Biochemist: How does a small protein grip an exposed strand edge, whose backbone needs hydrogen-bond partners, when greasy and charged side chains surround it? That is the problem at this site on a glycosyltransferase from an unclassified Microcoleus.

The target sequence is: MKEEQLQKVALTITHAGMNTTLESLSYGVPLVAIPVANDQPGIAARIAYTGVGEVVSLKELSVAKLRSTIETVLTQDSYKQRAIQMQGGSSSLMSLP

The starting 63-residue minibinder is: MTDKELAKRLAKRLAERGAFIKITEDGDVIFEGFSPEEKEEFLEFLAEVLEKYKKYIEEKRKQ

Here is the predicted structure of the unmutated complex.
Amino acid sequence: MKEEQLQKVALTITHAGMNTTLESLSYGVPLVAIPVANDQPGIAARIAYTGVGEVVSLKELSVAKLRSTIETVLTQDSYKQRAIQMQGGSSSLMSLP
Amino acid sequence: MTDKELAKRLAKRLAERGAFIKITEDGDVIFEGFSPEEKEEFLEFLAEVLEKYKKYIEEKRKQ
């Protein structure tokens, strides 16, 4: 069951904490980030800049915005391709500001 | 009751340590740090996106 049903994750939705972000990228998983506080806005900006995901700010936050953002990241192959590129390297470029 | 209020509740829950939502390649959803009632509520809001994603996966198989 587990071997045939690899629980491959297609998308992580998170507040853009460093640990969760790096974990997702280590598996080649793109992100939708909703930054709230601390270092999250900076991490979220990197997610968007590198093309591994998209950001929904608290000001823009709505169910409709979140749905459209999730759909975009899930159905545009570029996000996954970029996340895989980050996985394959040491990830040093994105893990250190 | 606005969509914005519901989305803000989602953001507040995601801000809790260790919380996340993941969508699988089969269109299933994994929640961490959510109550069963919250999971059901947010699954309802995700339903439309998950349906579109499942159709996208199916179309990709044909290509």

Structural biologist: The binder lays its first strand along that edge and flanks it with two helices. All structures and binding effects here are inferred by computation, not observed. Each round edits the reference, the best binder so far, and edits carry forward only when they improve on it.

Biochemist: What comes of leucine 14 to alanine, isoleucine 23 to methionine and valine 49 to alanine?

Structural biologist: A large predicted loss. Binder Met23 keeps the strand pairing but trades target Leu74 for Ile70. In the helices, the alanines give up a hydrogen bond to target His15 and packing on Glu71. Smaller side chains may leave the interface underfilled.

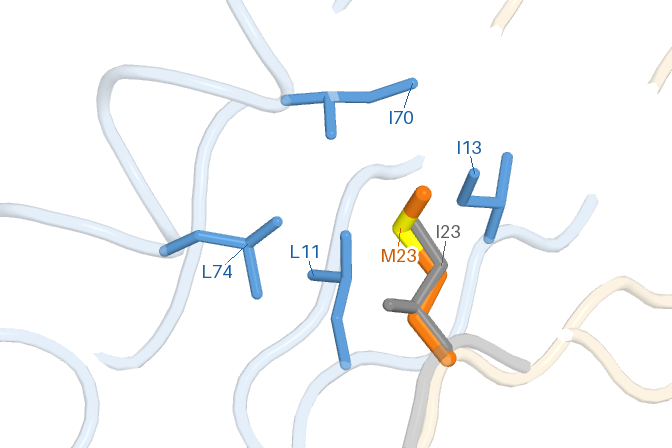
Isoleucine 23 to methionine near target Leu11, Ile70 and Leu74, with the old side chain gray, the new orange and the target blue. Throughout, dashed lines are the polar contacts of just the one model drawn; the text counts only contacts that most of the models share.

Biochemist: And leucine 14 to methionine with phenylalanine 45 to leucine?

Structural biologist: This is predicted to bind better and becomes the reference. Binder Met14 replaces a backbone hydrogen bond with packing across target Ile13, Thr14 and His15, plausibly because its unbranched chain is adaptable. Binder Leu45 keeps phenylalanine's contacts.

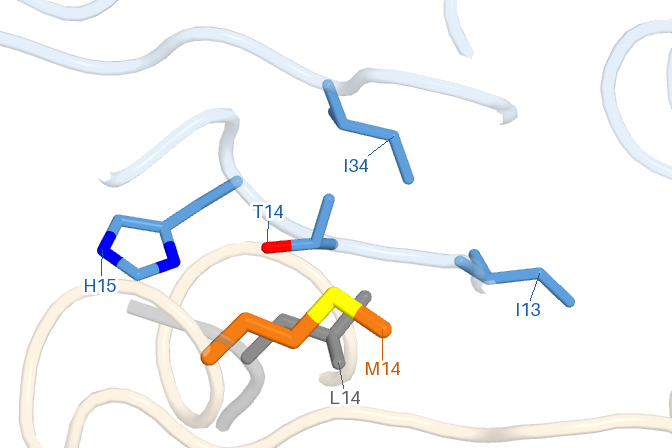
Leucine 14 to methionine beside target Ile13, Thr14 and His15.

Biochemist: Aspartate 3 to isoleucine, with phenylalanine 20 to asparagine?

Structural biologist: The pair comes out behind in the prediction. Binder Ile3 cannot reproduce aspartate's hydrogen bonds to the backbone of target Val63 and Ala64. On the strand, binder Asn20 touches target Thr14 instead of covering Thr20.

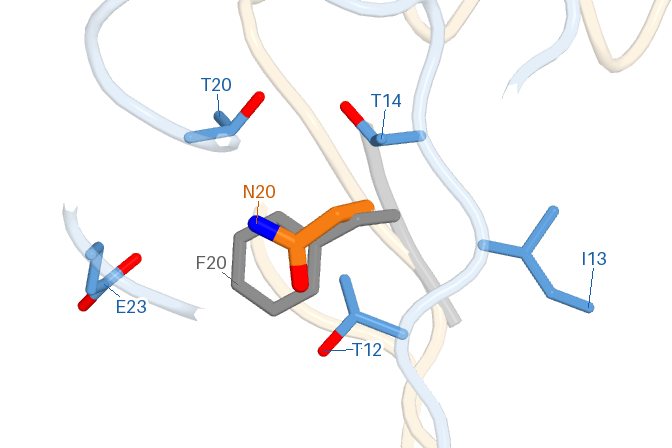
Phenylalanine 20 to asparagine near target Thr14 and Thr20.

Biochemist: What about aspartate 3 to asparagine and tyrosine 53 to leucine?

Structural biologist: That is expected to be a much weaker binder. Asparagine also loses those hydrogen bonds, suggesting that aspartate's charge helps. In the binder's second helix, Leu53 retains target Leu74 but misses Ala10, which the ring reaches.

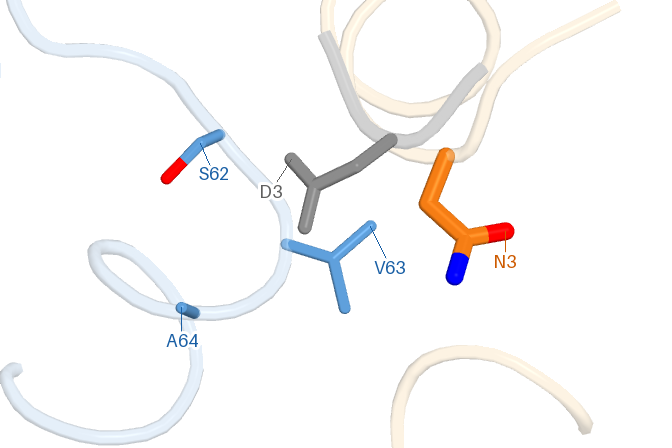
Aspartate 3 to asparagine beside target Ser62, Val63 and Ala64.

Biochemist: Glutamate 25 to leucine, plus glutamate 48 to aspartate?

Structural biologist: A predicted loss. The binder's loop keeps its backbone bond to target Lys8 with leucine, while the shorter aspartate loses the salt bridge to target Arg67. That may contribute, though neither edit is isolated.

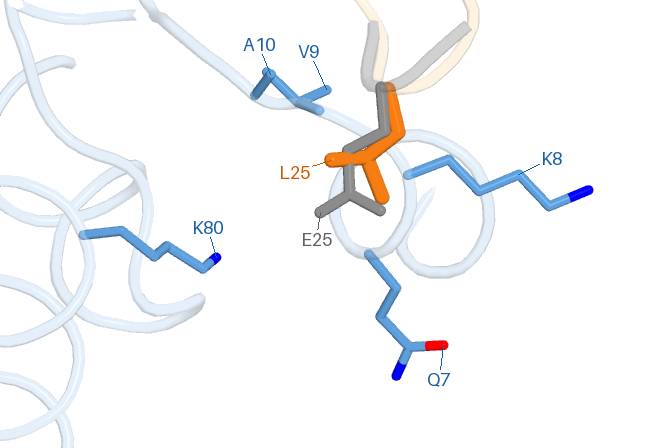
Glutamate 25 to leucine near target Lys8 and Ala10.

Biochemist: How do lysine 22 to arginine, leucine 45 to methionine and tyrosine 56 to phenylalanine fare?

Structural biologist: They give a predicted gain, and all enter the reference. Binder Arg22 adds packing on target Met1 and Leu6, a hydrogen bond to Thr12 and a salt bridge with Glu23, as suits its broad, charged tip. Binder Met45 keeps the same partners, and Phe56 still rests on target Thr75 without tyrosine's hydrogen bond.

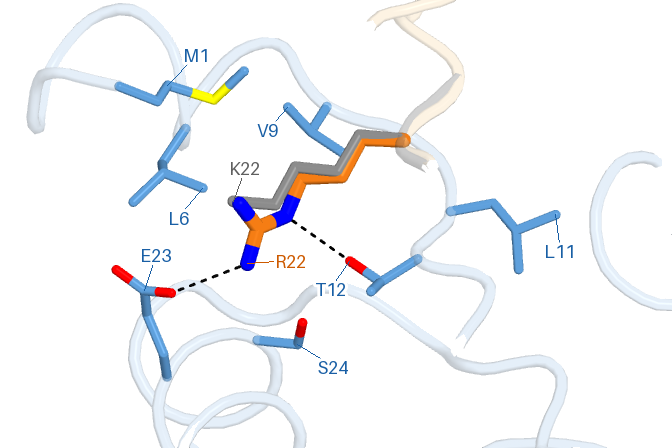
Lysine 22 to arginine among target Leu6, Thr12 and Glu23.

Biochemist: Alanine 15 to arginine, phenylalanine 20 to valine and glutamate 48 to proline?

Structural biologist: This design is predicted to bind worse. Binder residues 14 and 15 both lose target His15, perhaps because arginine is awkward to fit. Valine still touches target Thr20, and proline exchanges the salt bridge to target Arg67 for packing.

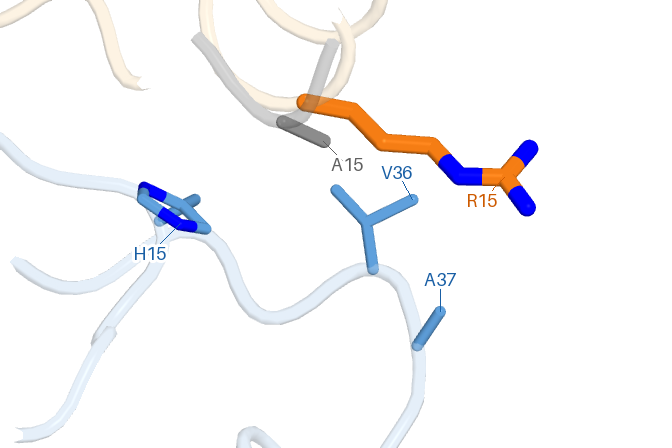
Alanine 15 to arginine near target His15 and Val36.

Biochemist: What follows from isoleucine 21 to leucine, glutamate 25 to methionine and tyrosine 53 to lysine?

Structural biologist: The design falls far behind in the prediction. Strand pairing survives, but binder Lys53 loses target Ala10 and hardly reaches Leu74. Its helix also loses target Thr75 and Asp77, so a charge probably substitutes poorly for the ring on this nonpolar patch.

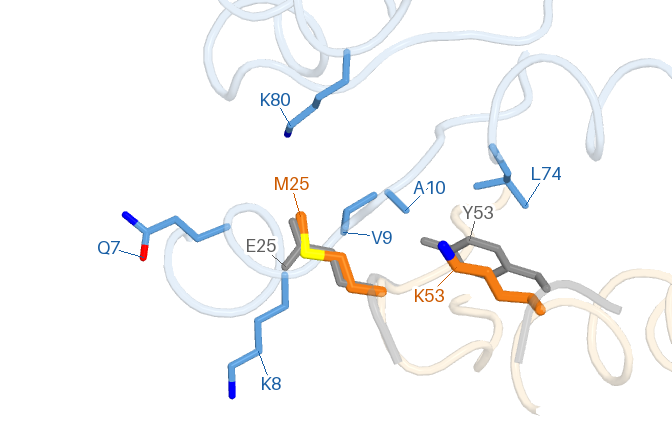
Glutamate 25 to methionine and tyrosine 53 to lysine near target Lys8, Ala10 and Leu74.

Biochemist: Aspartate 3 to glutamate, phenylalanine 20 to tryptophan and isoleucine 30 to leucine?

Structural biologist: A weaker binder is expected. Binder Glu3 keeps the charge yet loses the hydrogen bonds to the target backbone, so length seems to matter too. Tryptophan adds contact with target Met1, which either side chain at binder position 30 touches.

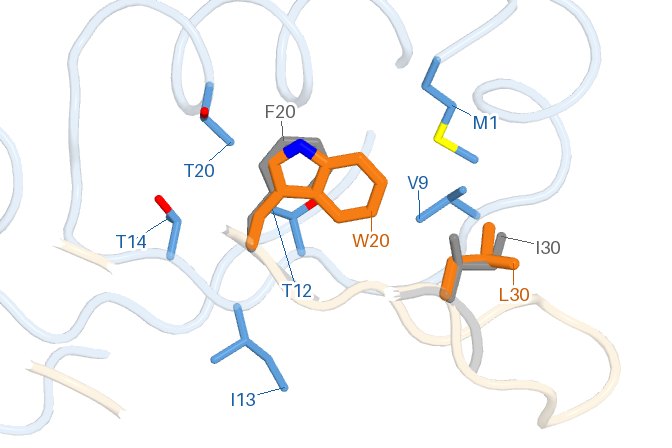
Phenylalanine 20 to tryptophan and isoleucine 30 to leucine near target Met1 and Thr20.

Biochemist: And the round with alanine 7 to methionine, alanine 11 to valine and glutamate 48 to proline?

Structural biologist: It comes out ahead in the prediction and becomes the reference. On the binder's first helix, Met7 extends to target Leu66, and Val11 settles against target Val36 and Leu58, which alanine only grazes. Filling this greasy surface probably helps. Proline again gives up the salt bridge and may simply be a passenger.

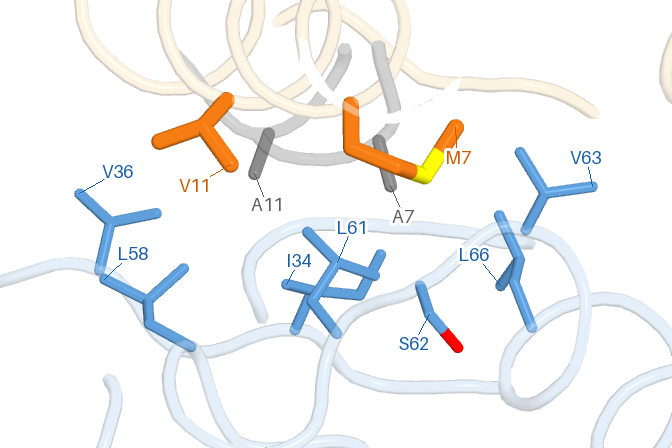
Alanine 7 to methionine and alanine 11 to valine against target Val36, Leu58 and Leu66.

Biochemist: Arginine 22 to alanine, leucine 46 to tyrosine and phenylalanine 56 to valine?

Structural biologist: The predicted loss is large. Binder Ala22 retains only target Val9, and binder Val56 lets go of target Thr75. Tyrosine's new packing, on target Val63, Leu66, Arg67 and Ile70, apparently cannot compensate.

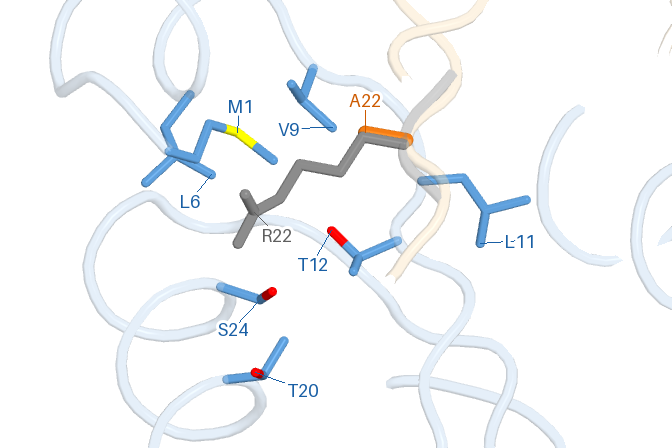
Arginine 22 to alanine near target Leu6, Val9 and Thr12.

Biochemist: What of isoleucine 21 to valine with phenylalanine 56 to histidine?

Structural biologist: Predicted binding is about level, so the reference stays. Valine preserves the backbone pairing and packing with target Ile13, and histidine offers target Thr75 another ring.

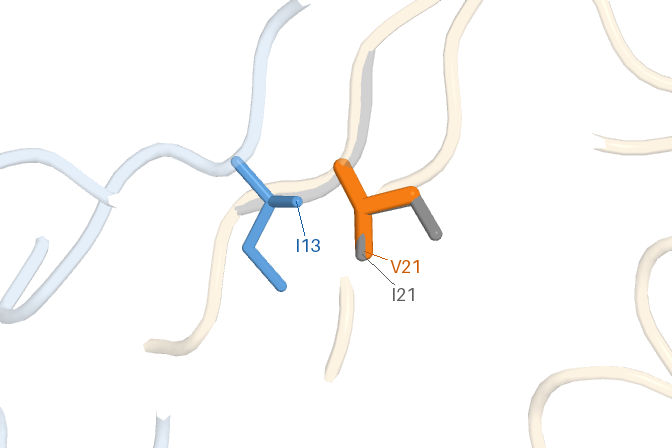
Isoleucine 21 to valine beside target Ile13.

Biochemist: Phenylalanine 20 to aspartate, isoleucine 23 to valine and valine 49 to phenylalanine?

Structural biologist: These are predicted to bind much worse, which the contacts don't readily explain. Valine keeps isoleucine's partners, aspartate hydrogen-bonds to target Thr14 and Thr20, and phenylalanine adds target Leu74. Crowding, or stripping water from a charge, could be the cost.

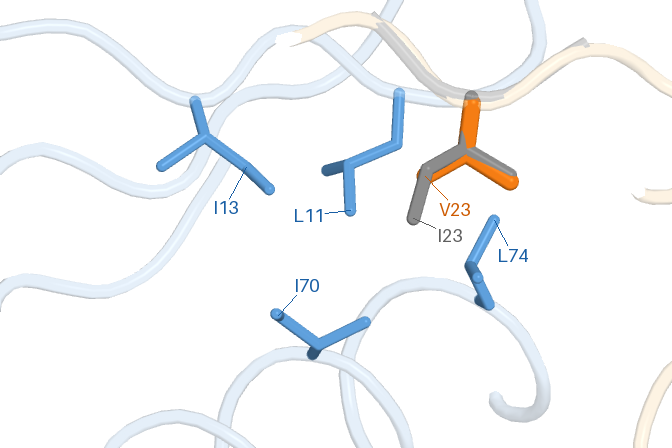
Isoleucine 23 to valine near target Leu11 and Leu74.

Biochemist: How about threonine 24 to glycine, glutamate 25 to leucine and phenylalanine 56 to tryptophan?

Structural biologist: The prediction is essentially unchanged. Binder position 24 hardly engages either way, the loop's bond to target Lys8 needs only backbone, and tryptophan still covers target Thr75.

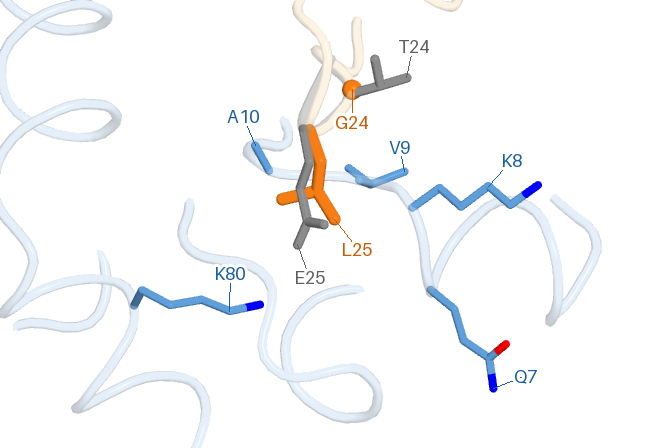
Glutamate 25 to leucine and threonine 24 to glycine beside target Lys8, Val9 and Ala10.

Biochemist: Alanine 15 to valine, with proline 48 to glutamate?

Structural biologist: A predicted tie. Valine gains packing on target Val36 and glutamate restores the salt bridge to target Arg67, so that bridge seems not to be decisive.

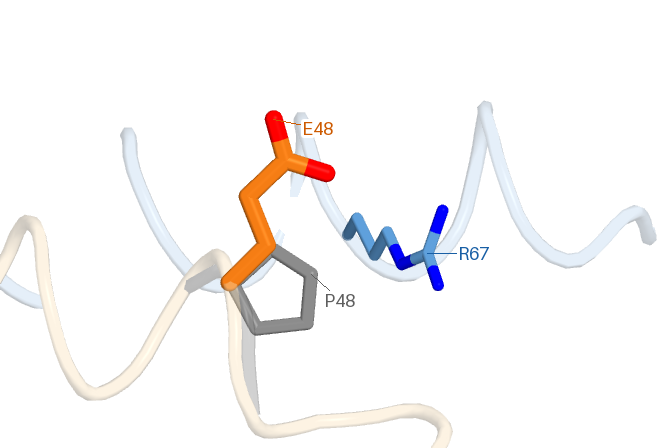
Proline 48 to glutamate beside target Arg67.

Biochemist: And phenylalanine 20 to leucine with arginine 22 to phenylalanine?

Structural biologist: Similar binding is expected. Leucine keeps target Thr14 and Thr20. Binder Phe22 loses arginine's polar bonds but covers target Met1, Leu6, Val9 and Thr12, suggesting that coverage matters more than charge. A new hydrogen bond from binder Glu32 to target Met1 may also compensate.

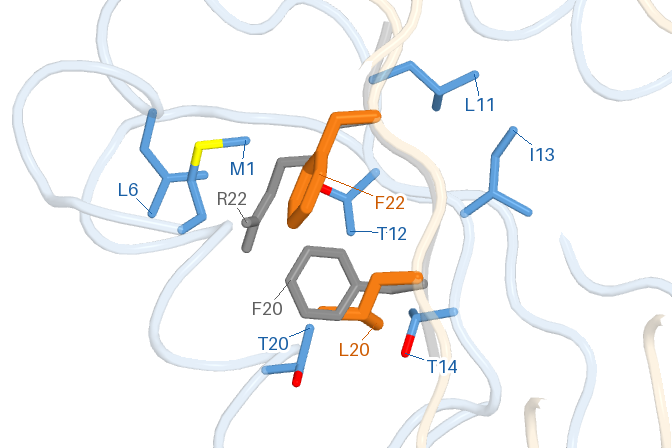
Arginine 22 to phenylalanine and phenylalanine 20 to leucine near target Leu6, Thr12 and Thr20.

Biochemist: Alanine 15 to leucine, plus proline 48 to valine?

Structural biologist: Neither ahead nor behind in the prediction. Leucine reaches target Val36, while valine largely leaves target Arg67. Both contacts may be peripheral, or their effects may cancel.

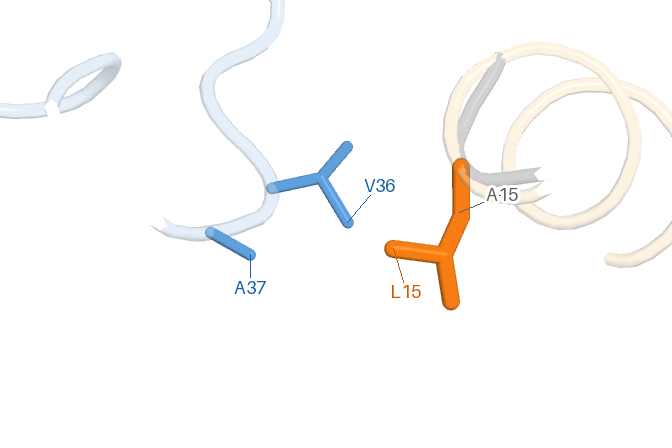
Alanine 15 to leucine near target Val36 and Ala37.

Biochemist: What about methionine 14 to leucine, arginine 22 to lysine and methionine 45 to phenylalanine?

Structural biologist: Together they bring a predicted loss. Binder Leu14 gives up packing on target Ile13, Thr14, His15 and Ile34 for a backbone hydrogen bond, and binder Phe20 loses its contacts. Lysine keeps the bridge to target Glu23 but not the bond to Thr12. The extra packing of binder Phe45 apparently cannot offset this.

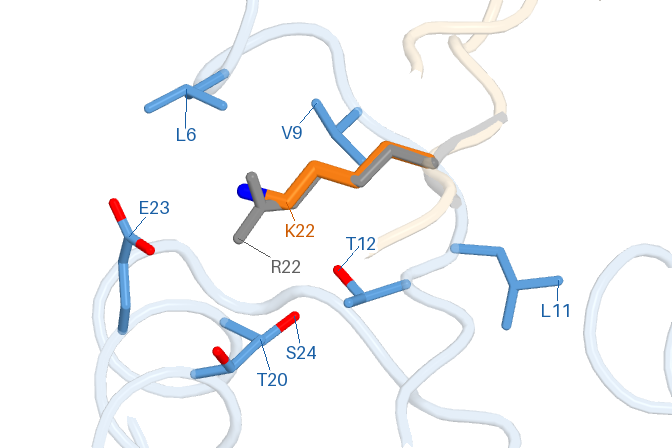
Arginine 22 to lysine near target Thr12 and Glu23.

Biochemist: Which design is best overall?

Structural biologist: The reference from round ten, which is predicted to bind far better than the start. It carries Met7, Val11, Met14, Arg22, Met45, Pro48 and Phe56.

Its sequence is: MTDKELMKRLVKRMAERGAFIRITEDGDVIFEGFSPEEKEEFLEMLAPVLEKYKKFIEEKRKQ

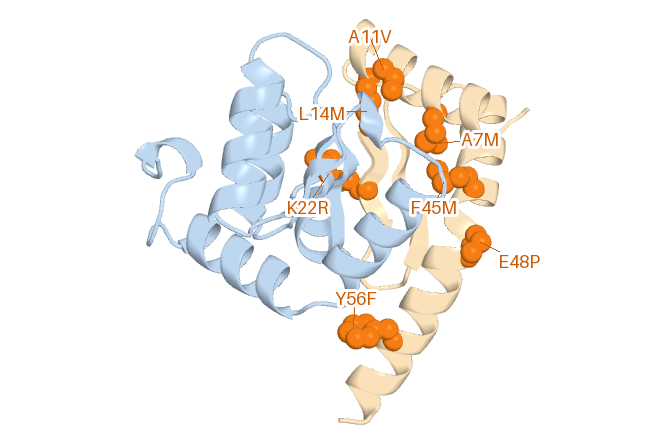
The final complex, with the target pale blue, the binder pale orange and side chains changed from the start as orange spheres.

Biochemist: So what does this target want from a binder?

Structural biologist: The predictions favor backbone pairing through binder positions 21, 23 and 25, with nonpolar packing on both sides. That means flexible methionines at 7 and 14, valine at 11 and 49, isoleucine at 23, and phenylalanine or leucine at 20. They also favor a broad side chain at 22, tyrosine at 53, a ring at 56 and aspartate at 3, while Lys52 and Lys60 pair with target Glu71 and Asp77.

They argue against shrinking binder positions 14 or 22, putting a small polar residue at 20, or removing the ring at 53. Since the edits always come in groups, each of these preferences remains an inference.